# Interface variants of a nanobody designed against a DUF86 domain-containing protein

The starting design is a nanobody (VHH) that lies across a mostly helical face of its target, a DUF86 domain-containing protein. All structures and outcomes described here are computed, and none has been tested in the laboratory.

Target sequence: MDVERVKDKLSELQVYIAELNEDLPDAEDEYLEERLKRRACERTFQLACEDVLDICNLIIAGKGLGLPKDNRDAIQKLVDNKIISKKLGDRLENMVGFRNLLVHRYGKVDDSKAYHYLSEEISDLYEFAEIIGKLTFKE

Starting nanobody: EVQLVESGGGLVQPGGSLTLSCAASGFTSDISAMAWYRQAPGKKRELVAFIFSFGLTYYMDSVKGRFTISRDNAKNSVYLQMNSLRAEDTAVYYCAANAEGQRFESWGQGTLVTVSS

Folding the sequences together gives this model.
């Protein structure tokens, strides 16, 4: 496993987690009214998702778990090999689906549901980072 | 019962130093991240710094180079060494902890830091 690349990606992900935590408004009404904050949160979330997927692929390659078919399969390989729980894996697969919606279907995003979803996903990003950090930062 | 207890606040002159401490108790699972937040009167609470159980740290831009976060996993404690304090650092400082992949759920009463001549 390329531990140094994983550590670099964790450092990036940590920054995006912090930015999401700061930029996501405390209230849904503020999120709905603040277009610039919405755009910042959406972009930061997209970048965080990319780091999650990059980390998955680095681990898969380093542990020889077989080339994944797509992003959802990459997450599933970590679940199947007990690196992350099924519950977290299911949440991360949903996260990837939402990220794809943001990238490809801007006019279809329900901002109220997006606020709620982003509020939940910060926790999943923390949990993923902690699991991978314990795996890679210990000797 | 989950508790977070901050200490170490006080009145200090500009350029001075303080060390904040926070002890967490009552958690039934491992604490993943611990953080310091602060809130000045009339302002939104802001993340000052946080630290993962494996040692990776984050600092807001305005405190980089002046503040240092550290933790003692055996004691479930987090510390904030604050140096070169400025008037704008005046705030109530809150400790928070993240367990089981949840957002920061528990907050102490806070400890007041006043930087004034």
């Amino acid at each position: 496993m390329d531990v140094e690349r994983v550590k670099d990606k964790l450092s990036e992900l940590q920054v995006y987690i912090a930015e999401l935590n700061e930029d996501l408004p405390d209230a849904e009404d503020e999120y709905l009214e603040e277009r610039l904050k919405r755009r910042a949160c959406e972009r930061t979330f997209q970048l965080a998702c990319e780091d999650v997927l990059d980390i998955c692929n680095l681990i898969i390659a380093g542990k020889g778990l077989g080339l994944p078919k797509d992003n959802r399969d990459a997450i599933q390989k970590l679940v199947d090999n007990k690196i992350i729980s099924k519950k977290l894996g299911d949440r991360l697969e949903n996260m990837v689906g939402f990220r794809n919606l943001l990238v490809h279907r801007y006019g279809k995003v329900d901002d109220s549901k997006a606020y709620h979803y982003l509020s939940e996903e910060i926790s999943d990003l923390y949990e993923f980072a902690e699991i991978i950090g314990k795996l890679t930062f210990k000797e | 019962e989950v508790q977070l207890v901050e200490s170490g606040g006080g009145l200090v002159q500009p350029g001075g130093s303080l060390t904040l401490s926070c002890a967490a108790s009552g958690f039934t699972s491992d604490i993943s991240a611990m953080a310091w937040y602060r809130q000045a009167p009339g302002k939104k609470r802001e993340l000052v710094a946080f630290i993962f159980s494996f040692g990776l740290t984050y600092y807001m831009d305005s405190v980089k180079g002046r503040f240092t976060i550290s933790r003692d996993n055996a004691k479930n404690s987090v510390y904030l060494q604050m140096n070169s304090l400025r008037a704008e650092d005046t705030a109530v400082y809150y400790c928070a902890a993240n367990a089981e992949g949840q957002r920061f759920e528990s907050w102490g009463q806070g400890t007041l830091v006043t930087v004034s001549s």

Residues are numbered sequentially along each chain, without an antibody scheme. The binder's CDR2 sets Phe50, Phe52, Phe54 and Tyr58 against a target surface that includes Gln14, Ala18, Tyr126, Ala129 and Phe137. CDR1 meets target Tyr126 and Glu130, CDR3 lies along target Ser119 to Tyr126, and the framework reaches target Asn21 and Glu22. Every mutation is in the binder, and each design is compared with its parent, the highest-ranked design up to that point.

## The aromatic face of CDR2

Phe52Asn sharply decreases predicted affinity. In the parent, the ring rests on target Gln14, Tyr126 and Ala129. The variant has no reliable modelled pose, but a short polar amide is probably a poor substitute for that broad nonpolar surface.

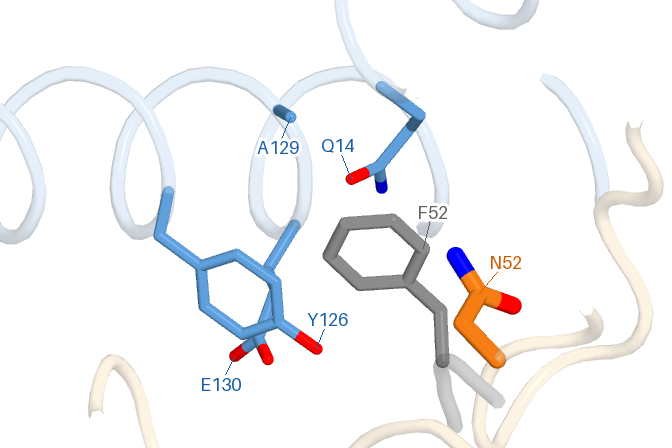
Phe52Asn is shown with the old side chain in gray, the new one in orange, and target Gln14, Tyr126, Ala129 and Glu130 in blue. The close-ups each come from a single predicted structure, whose polar contacts are dashed; some don't hold up in repeat predictions, and the text doesn't count them.

Phe52Leu also ranks lower than the parent, by a smaller margin. Its placement is again uncertain. Leucine retains hydrophobic character, which may explain the milder penalty, but it lacks the flat ring that lies against target Tyr126 and Ala129.

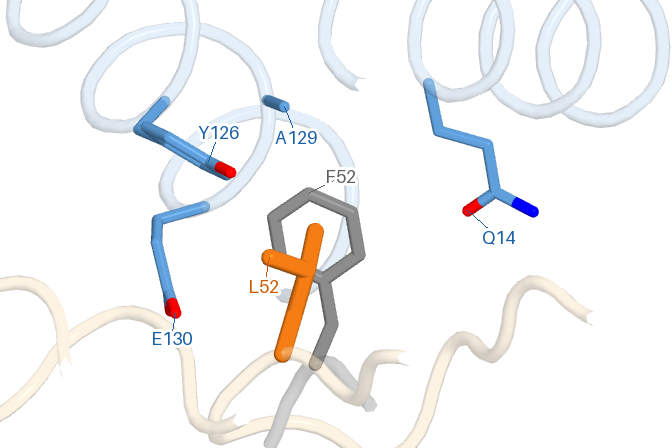
Phe52Leu is shown beside target Gln14, Tyr126, Ala129 and Glu130.

Phe50Leu/Phe54Arg/Tyr58Lys is strongly disfavored by the calculation. In the parent, binder Phe50 and Tyr58 cover target Gln14 and Ala18, while binder Phe54 spans target Ala129, Glu130, Gly133 and Phe137. Exchanging three rings for a leucine and two flexible cations plausibly removes much of this packing. The new contacts are unresolved, and no single mutation can be blamed.

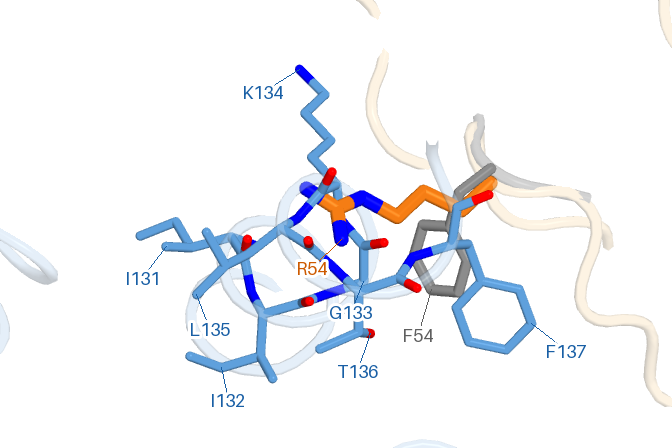
Phe54Arg, with the variant laid onto the parent's pose, is shown beside target Ile131 through Phe137.

Phe50Glu is predicted to be severely damaging. The original ring touches target Gln14, Ala18 and Tyr126, linking two helices. No dependable pose emerges, but a carboxylate here would probably have to shed water without gaining a positive partner.

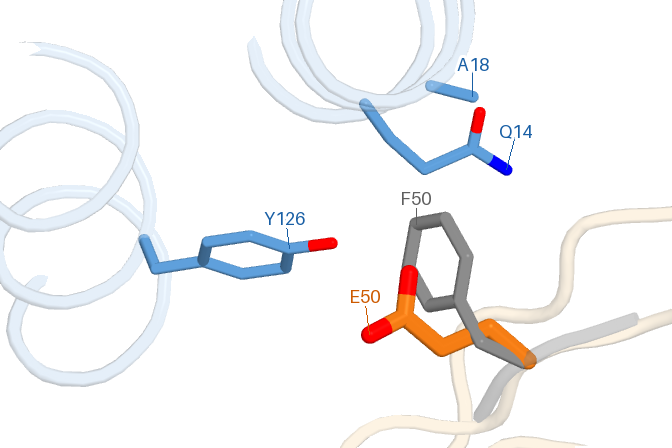
Phe50Glu is overlaid on the parent's pose near target Gln14, Ala18 and Tyr126.

## The loops around target Ser123 and Glu130

With Ser53Arg/Asn98Met/Gly101Ile, predicted affinity decreases greatly, so the starting design remains the parent. There, binder Ser53 in CDR2 hydrogen-bonds to target Glu130. In CDR3, Asn98 grazes target Tyr126 and the Gly101 backbone bonds to target Ser123. The larger replacements may crowd these sites, although the variant cannot be placed reliably and their effects cannot be separated.

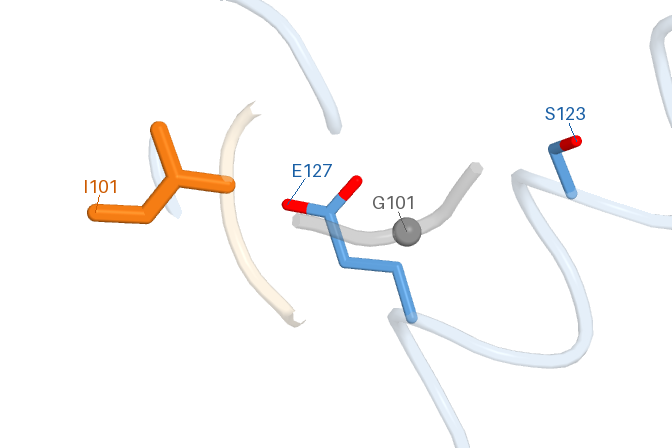
Gly101Ile is overlaid on the parent's pose near target Ser123 and Glu127.

With Asp30Tyr/Gln102Glu/Glu105Pro, predicted affinity increases greatly, and this design becomes the parent. In CDR1, Asp30 has no stable contact, whereas Tyr30 hydrogen-bonds to target Glu130 and lies against both Glu130 and Lys134. In CDR3, Gln102 only brushes target Ser123, but Glu102 takes over the backbone bond to it from Gly101. Binder position 105 has no lasting contact before or after.

Elsewhere, binder Tyr58 gains a hydrogen bond to target Glu22, and binder Glu100 settles against target Glu127 despite their like charges. Some packing on target Gln14 and Ile122 is lost. Replacing an acid near target Glu130 with a hydrogen-bonding ring is a plausible source of the gain, but no mutation is tested alone.

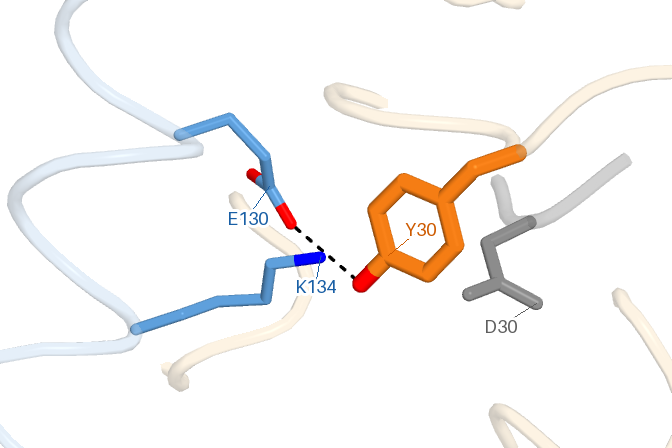
Asp30Tyr is shown with target Glu130 and Lys134.

## The surface around target Gln14 and Tyr126

Leu56Tyr ranks far below the parent. This CDR2 leucine sits against target Gln14, and the variant yields no trustworthy pose. The site may lack room for a long, rigid ring.

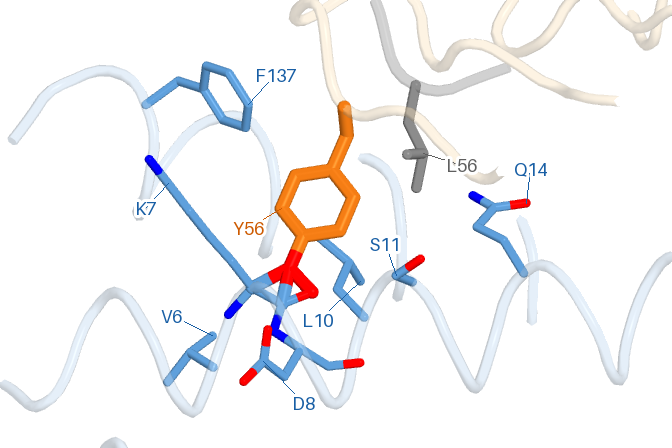
Leu56Tyr is shown among target residues including Lys7, Leu10, Ser11, Gln14 and Phe137.

Asn98His is favored by the calculation and is carried forward. The parent's CDR3 asparagine now leans on target Tyr126, and histidine keeps that contact while adding a hydrogen bond to target Ser123. An imidazole seems suited to a site that offers an aromatic neighbor beside a hydroxyl.

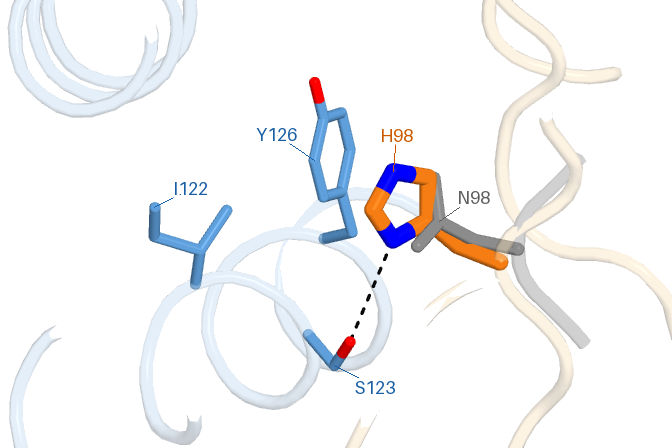
Asn98His is shown with target Ile122, Ser123 and Tyr126.

Phe50Ile/His98Leu/Gly101Tyr causes a large decrease in predicted affinity. It removes two binder rings that contact target Tyr126, including the histidine bonded to target Ser123. It also adds bulk at binder Gly101, whose backbone bonds to target Arg91 and Glu127 in the parent. Lost packing or a strained CDR3 could contribute, but the pose is too uncertain to tell.

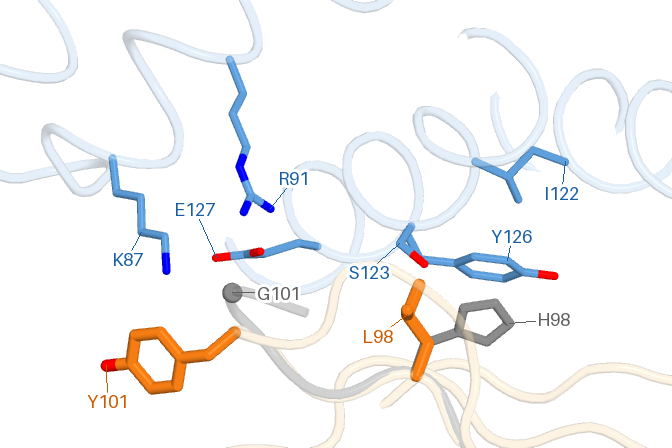
Gly101Tyr and His98Leu are overlaid on the parent's pose near target Lys87, Arg91, Ile122, Ser123, Tyr126 and Glu127.

## CDR1 and the flank of CDR2

Ser32Arg is predicted to be highly damaging. The CDR1 serine touches target Glu130, while arginine reaches target Tyr126 and forms salt bridges with target Glu127 and Glu130. Binder Leu56 also picks up target Leu10. However, target Glu130 loses its contact with binder Phe52 and its bond to the binder's Ser53 backbone, and the bond from binder Tyr37 to target Asn21 disappears. The long side chain apparently shifts the wider interface at a cost that charge pairing does not repay.

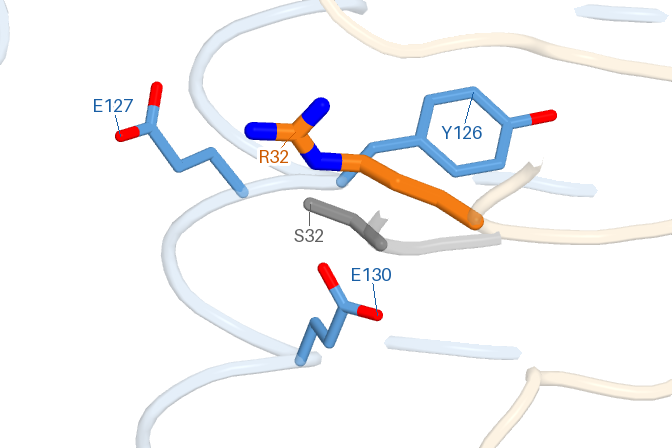
Ser32Arg is shown with target Tyr126, Glu127 and Glu130.

The calculation strongly disfavors Ile31Leu/Phe54Tyr/Leu56Ile. Binder position 31 only skims target Glu130 in either form. The new Tyr54 hydrogen-bonds to target Gln14 and the target's Ala129 backbone, and binder position 56 trades target Gln14 for Phe137. Meanwhile, binder Tyr30 loses its bond and packing at target Glu130 and Lys134. That loss may outweigh the new bonds, though which mutation causes it is unknown.

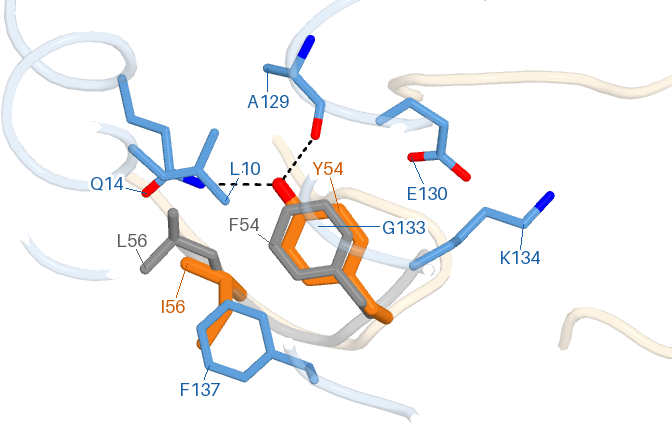
Phe54Tyr and Leu56Ile are shown with target Leu10, Gln14, Ala129, Glu130, Gly133, Lys134 and Phe137.

Thr57Ala ranks higher and becomes the parent. The backbone of this CDR2 threonine bonds to target Gln14, whereas alanine makes only marginal contact and the bond passes to binder Leu56. At target Ser123, the binder's Glu102 backbone bond is regained and the His98 bond is lost. A smaller side chain may let the loop settle differently, but these exchanges do not clearly explain the gain.

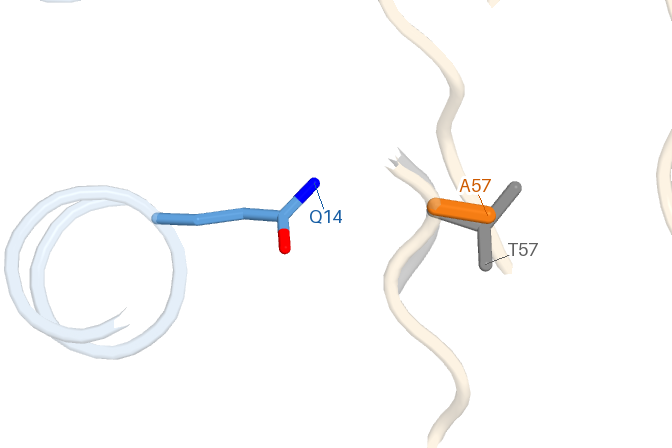
Thr57Ala is shown beside target Gln14.

Ser32Pro decreases predicted affinity. Both residues rest on target Glu130, so the contacts offer no explanation. Proline restricts the backbone and removes its amide hydrogen, which may suit this part of CDR1 poorly.

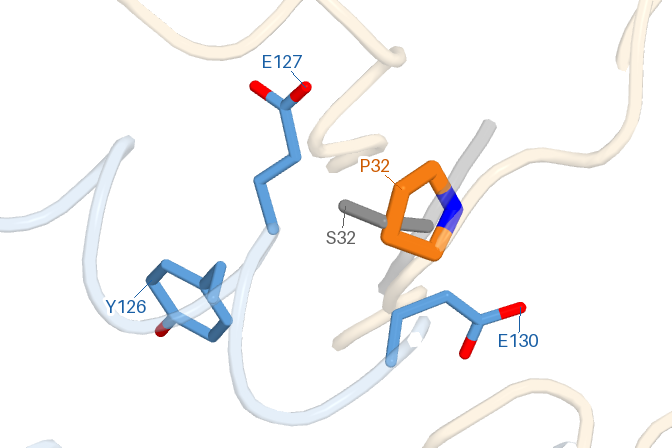
Ser32Pro is shown with target Tyr126, Glu127 and Glu130.

## CDR3 and the acidic patch at target Glu120

Phe104Tyr is predicted to be tolerated, ranking about level with the parent, and is not adopted. Either ring lies on target Ser119 and Glu120, and the added hydroxyl finds no hydrogen-bond partner on the target.

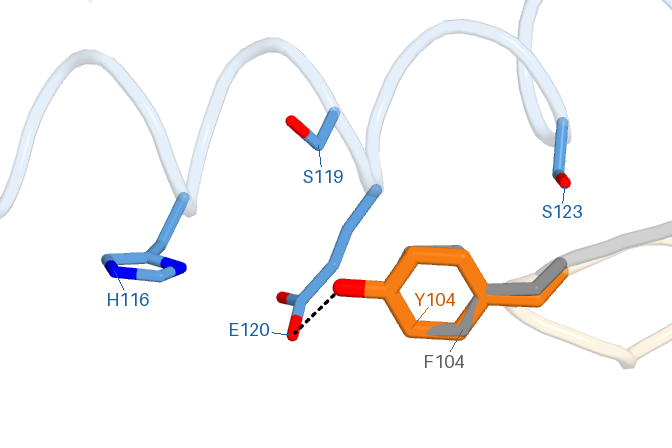
Phe104Tyr is shown with target His116, Ser119, Glu120 and Ser123.

Tyr30Phe/Ser53Ala/Arg103Asn ranks far lower. The first two mutations remove hydroxyls that bond to target Glu130, although the ring packing and backbone bond survive. The third exchanges salt bridges to target Glu120, Glu121 and Asp124 for a hydrogen bond to target Arg91. Binder Phe104 also loses contact with target Ser119. Any of these losses could contribute.

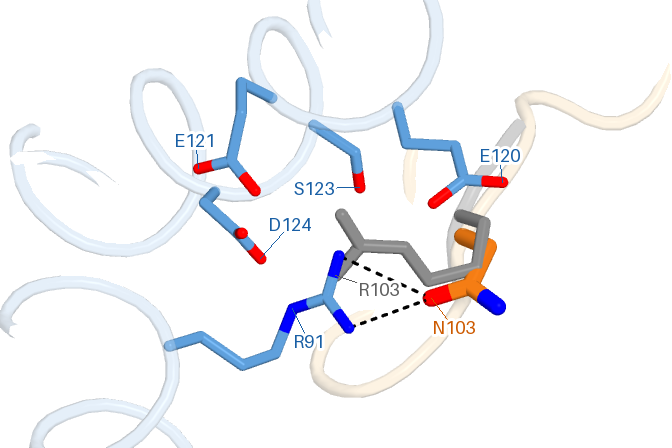
Arg103Asn is shown with target Arg91, Glu120, Glu121, Ser123 and Asp124.

Arg103His leaves predicted affinity essentially unchanged, and the parent is retained. Histidine still lies against target Glu120, but gives up both the salt bridges and the close approach to the positive charge of target Arg91. The bridges therefore seem to bring little net benefit. This suggests, without proving, that the preceding design suffers from its missing hydroxyls or reduced packing.

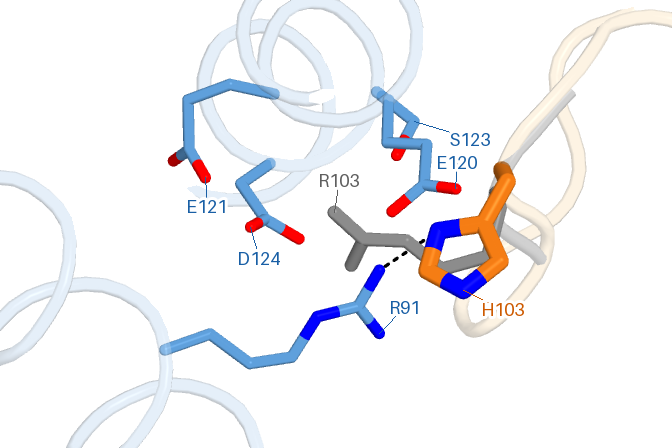
Arg103His is shown with target Arg91, Glu120, Glu121, Ser123 and Asp124.

## The interface as a whole

The highest-ranked design carries Asp30Tyr/Thr57Ala/Asn98His/Gln102Glu/Glu105Pro. It ranks far above the start, and its interface is modelled with confidence.

Final nanobody: EVQLVESGGGLVQPGGSLTLSCAASGFTSYISAMAWYRQAPGKKRELVAFIFSFGLAYYMDSVKGRFTISRDNAKNSVYLQMNSLRAEDTAVYYCAAHAEGERFPSWGQGTLVTVSS

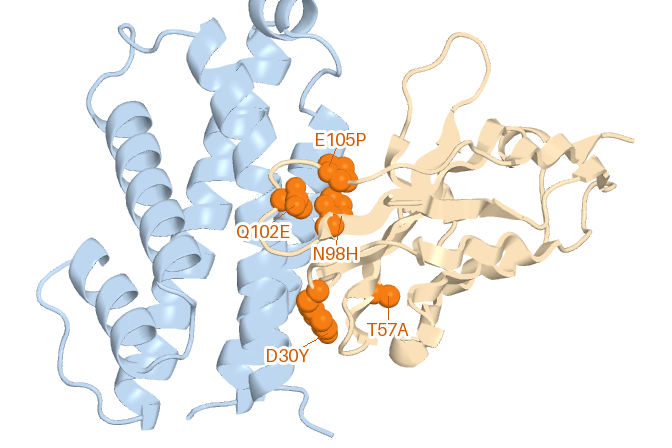
The final complex is shown with the target in pale blue, the binder in pale orange, and side chains that differ from the start as orange spheres.

The predictions favor an aromatic CDR2 core over target Gln14, Ala18, Tyr126 and Ala129. Single mutations support phenylalanine at binder positions 50 and 52, while the case for Phe54 and Tyr58 rests on contacts and combined mutations. Around this core, the favored binder offers the Tyr30 and Ser53 hydroxyls to target Glu130 and sets His98 against target Tyr126. It has serine at position 32, leucine at 56, alanine at 57 and glycine at 101, and its CDR3 backbone bonds to target Ser123 and Glu127.

The edge of CDR3 is more permissive, accepting arginine or histidine at 103 and phenylalanine or tyrosine at 104. The calculations argue against smaller or charged replacements for the core rings, tyrosine at 56, and arginine or proline at 32. Although this face of the target is rich in acids, added salt bridges or hydrogen bonds are disfavored in the designs where existing contacts around target Glu130 give way.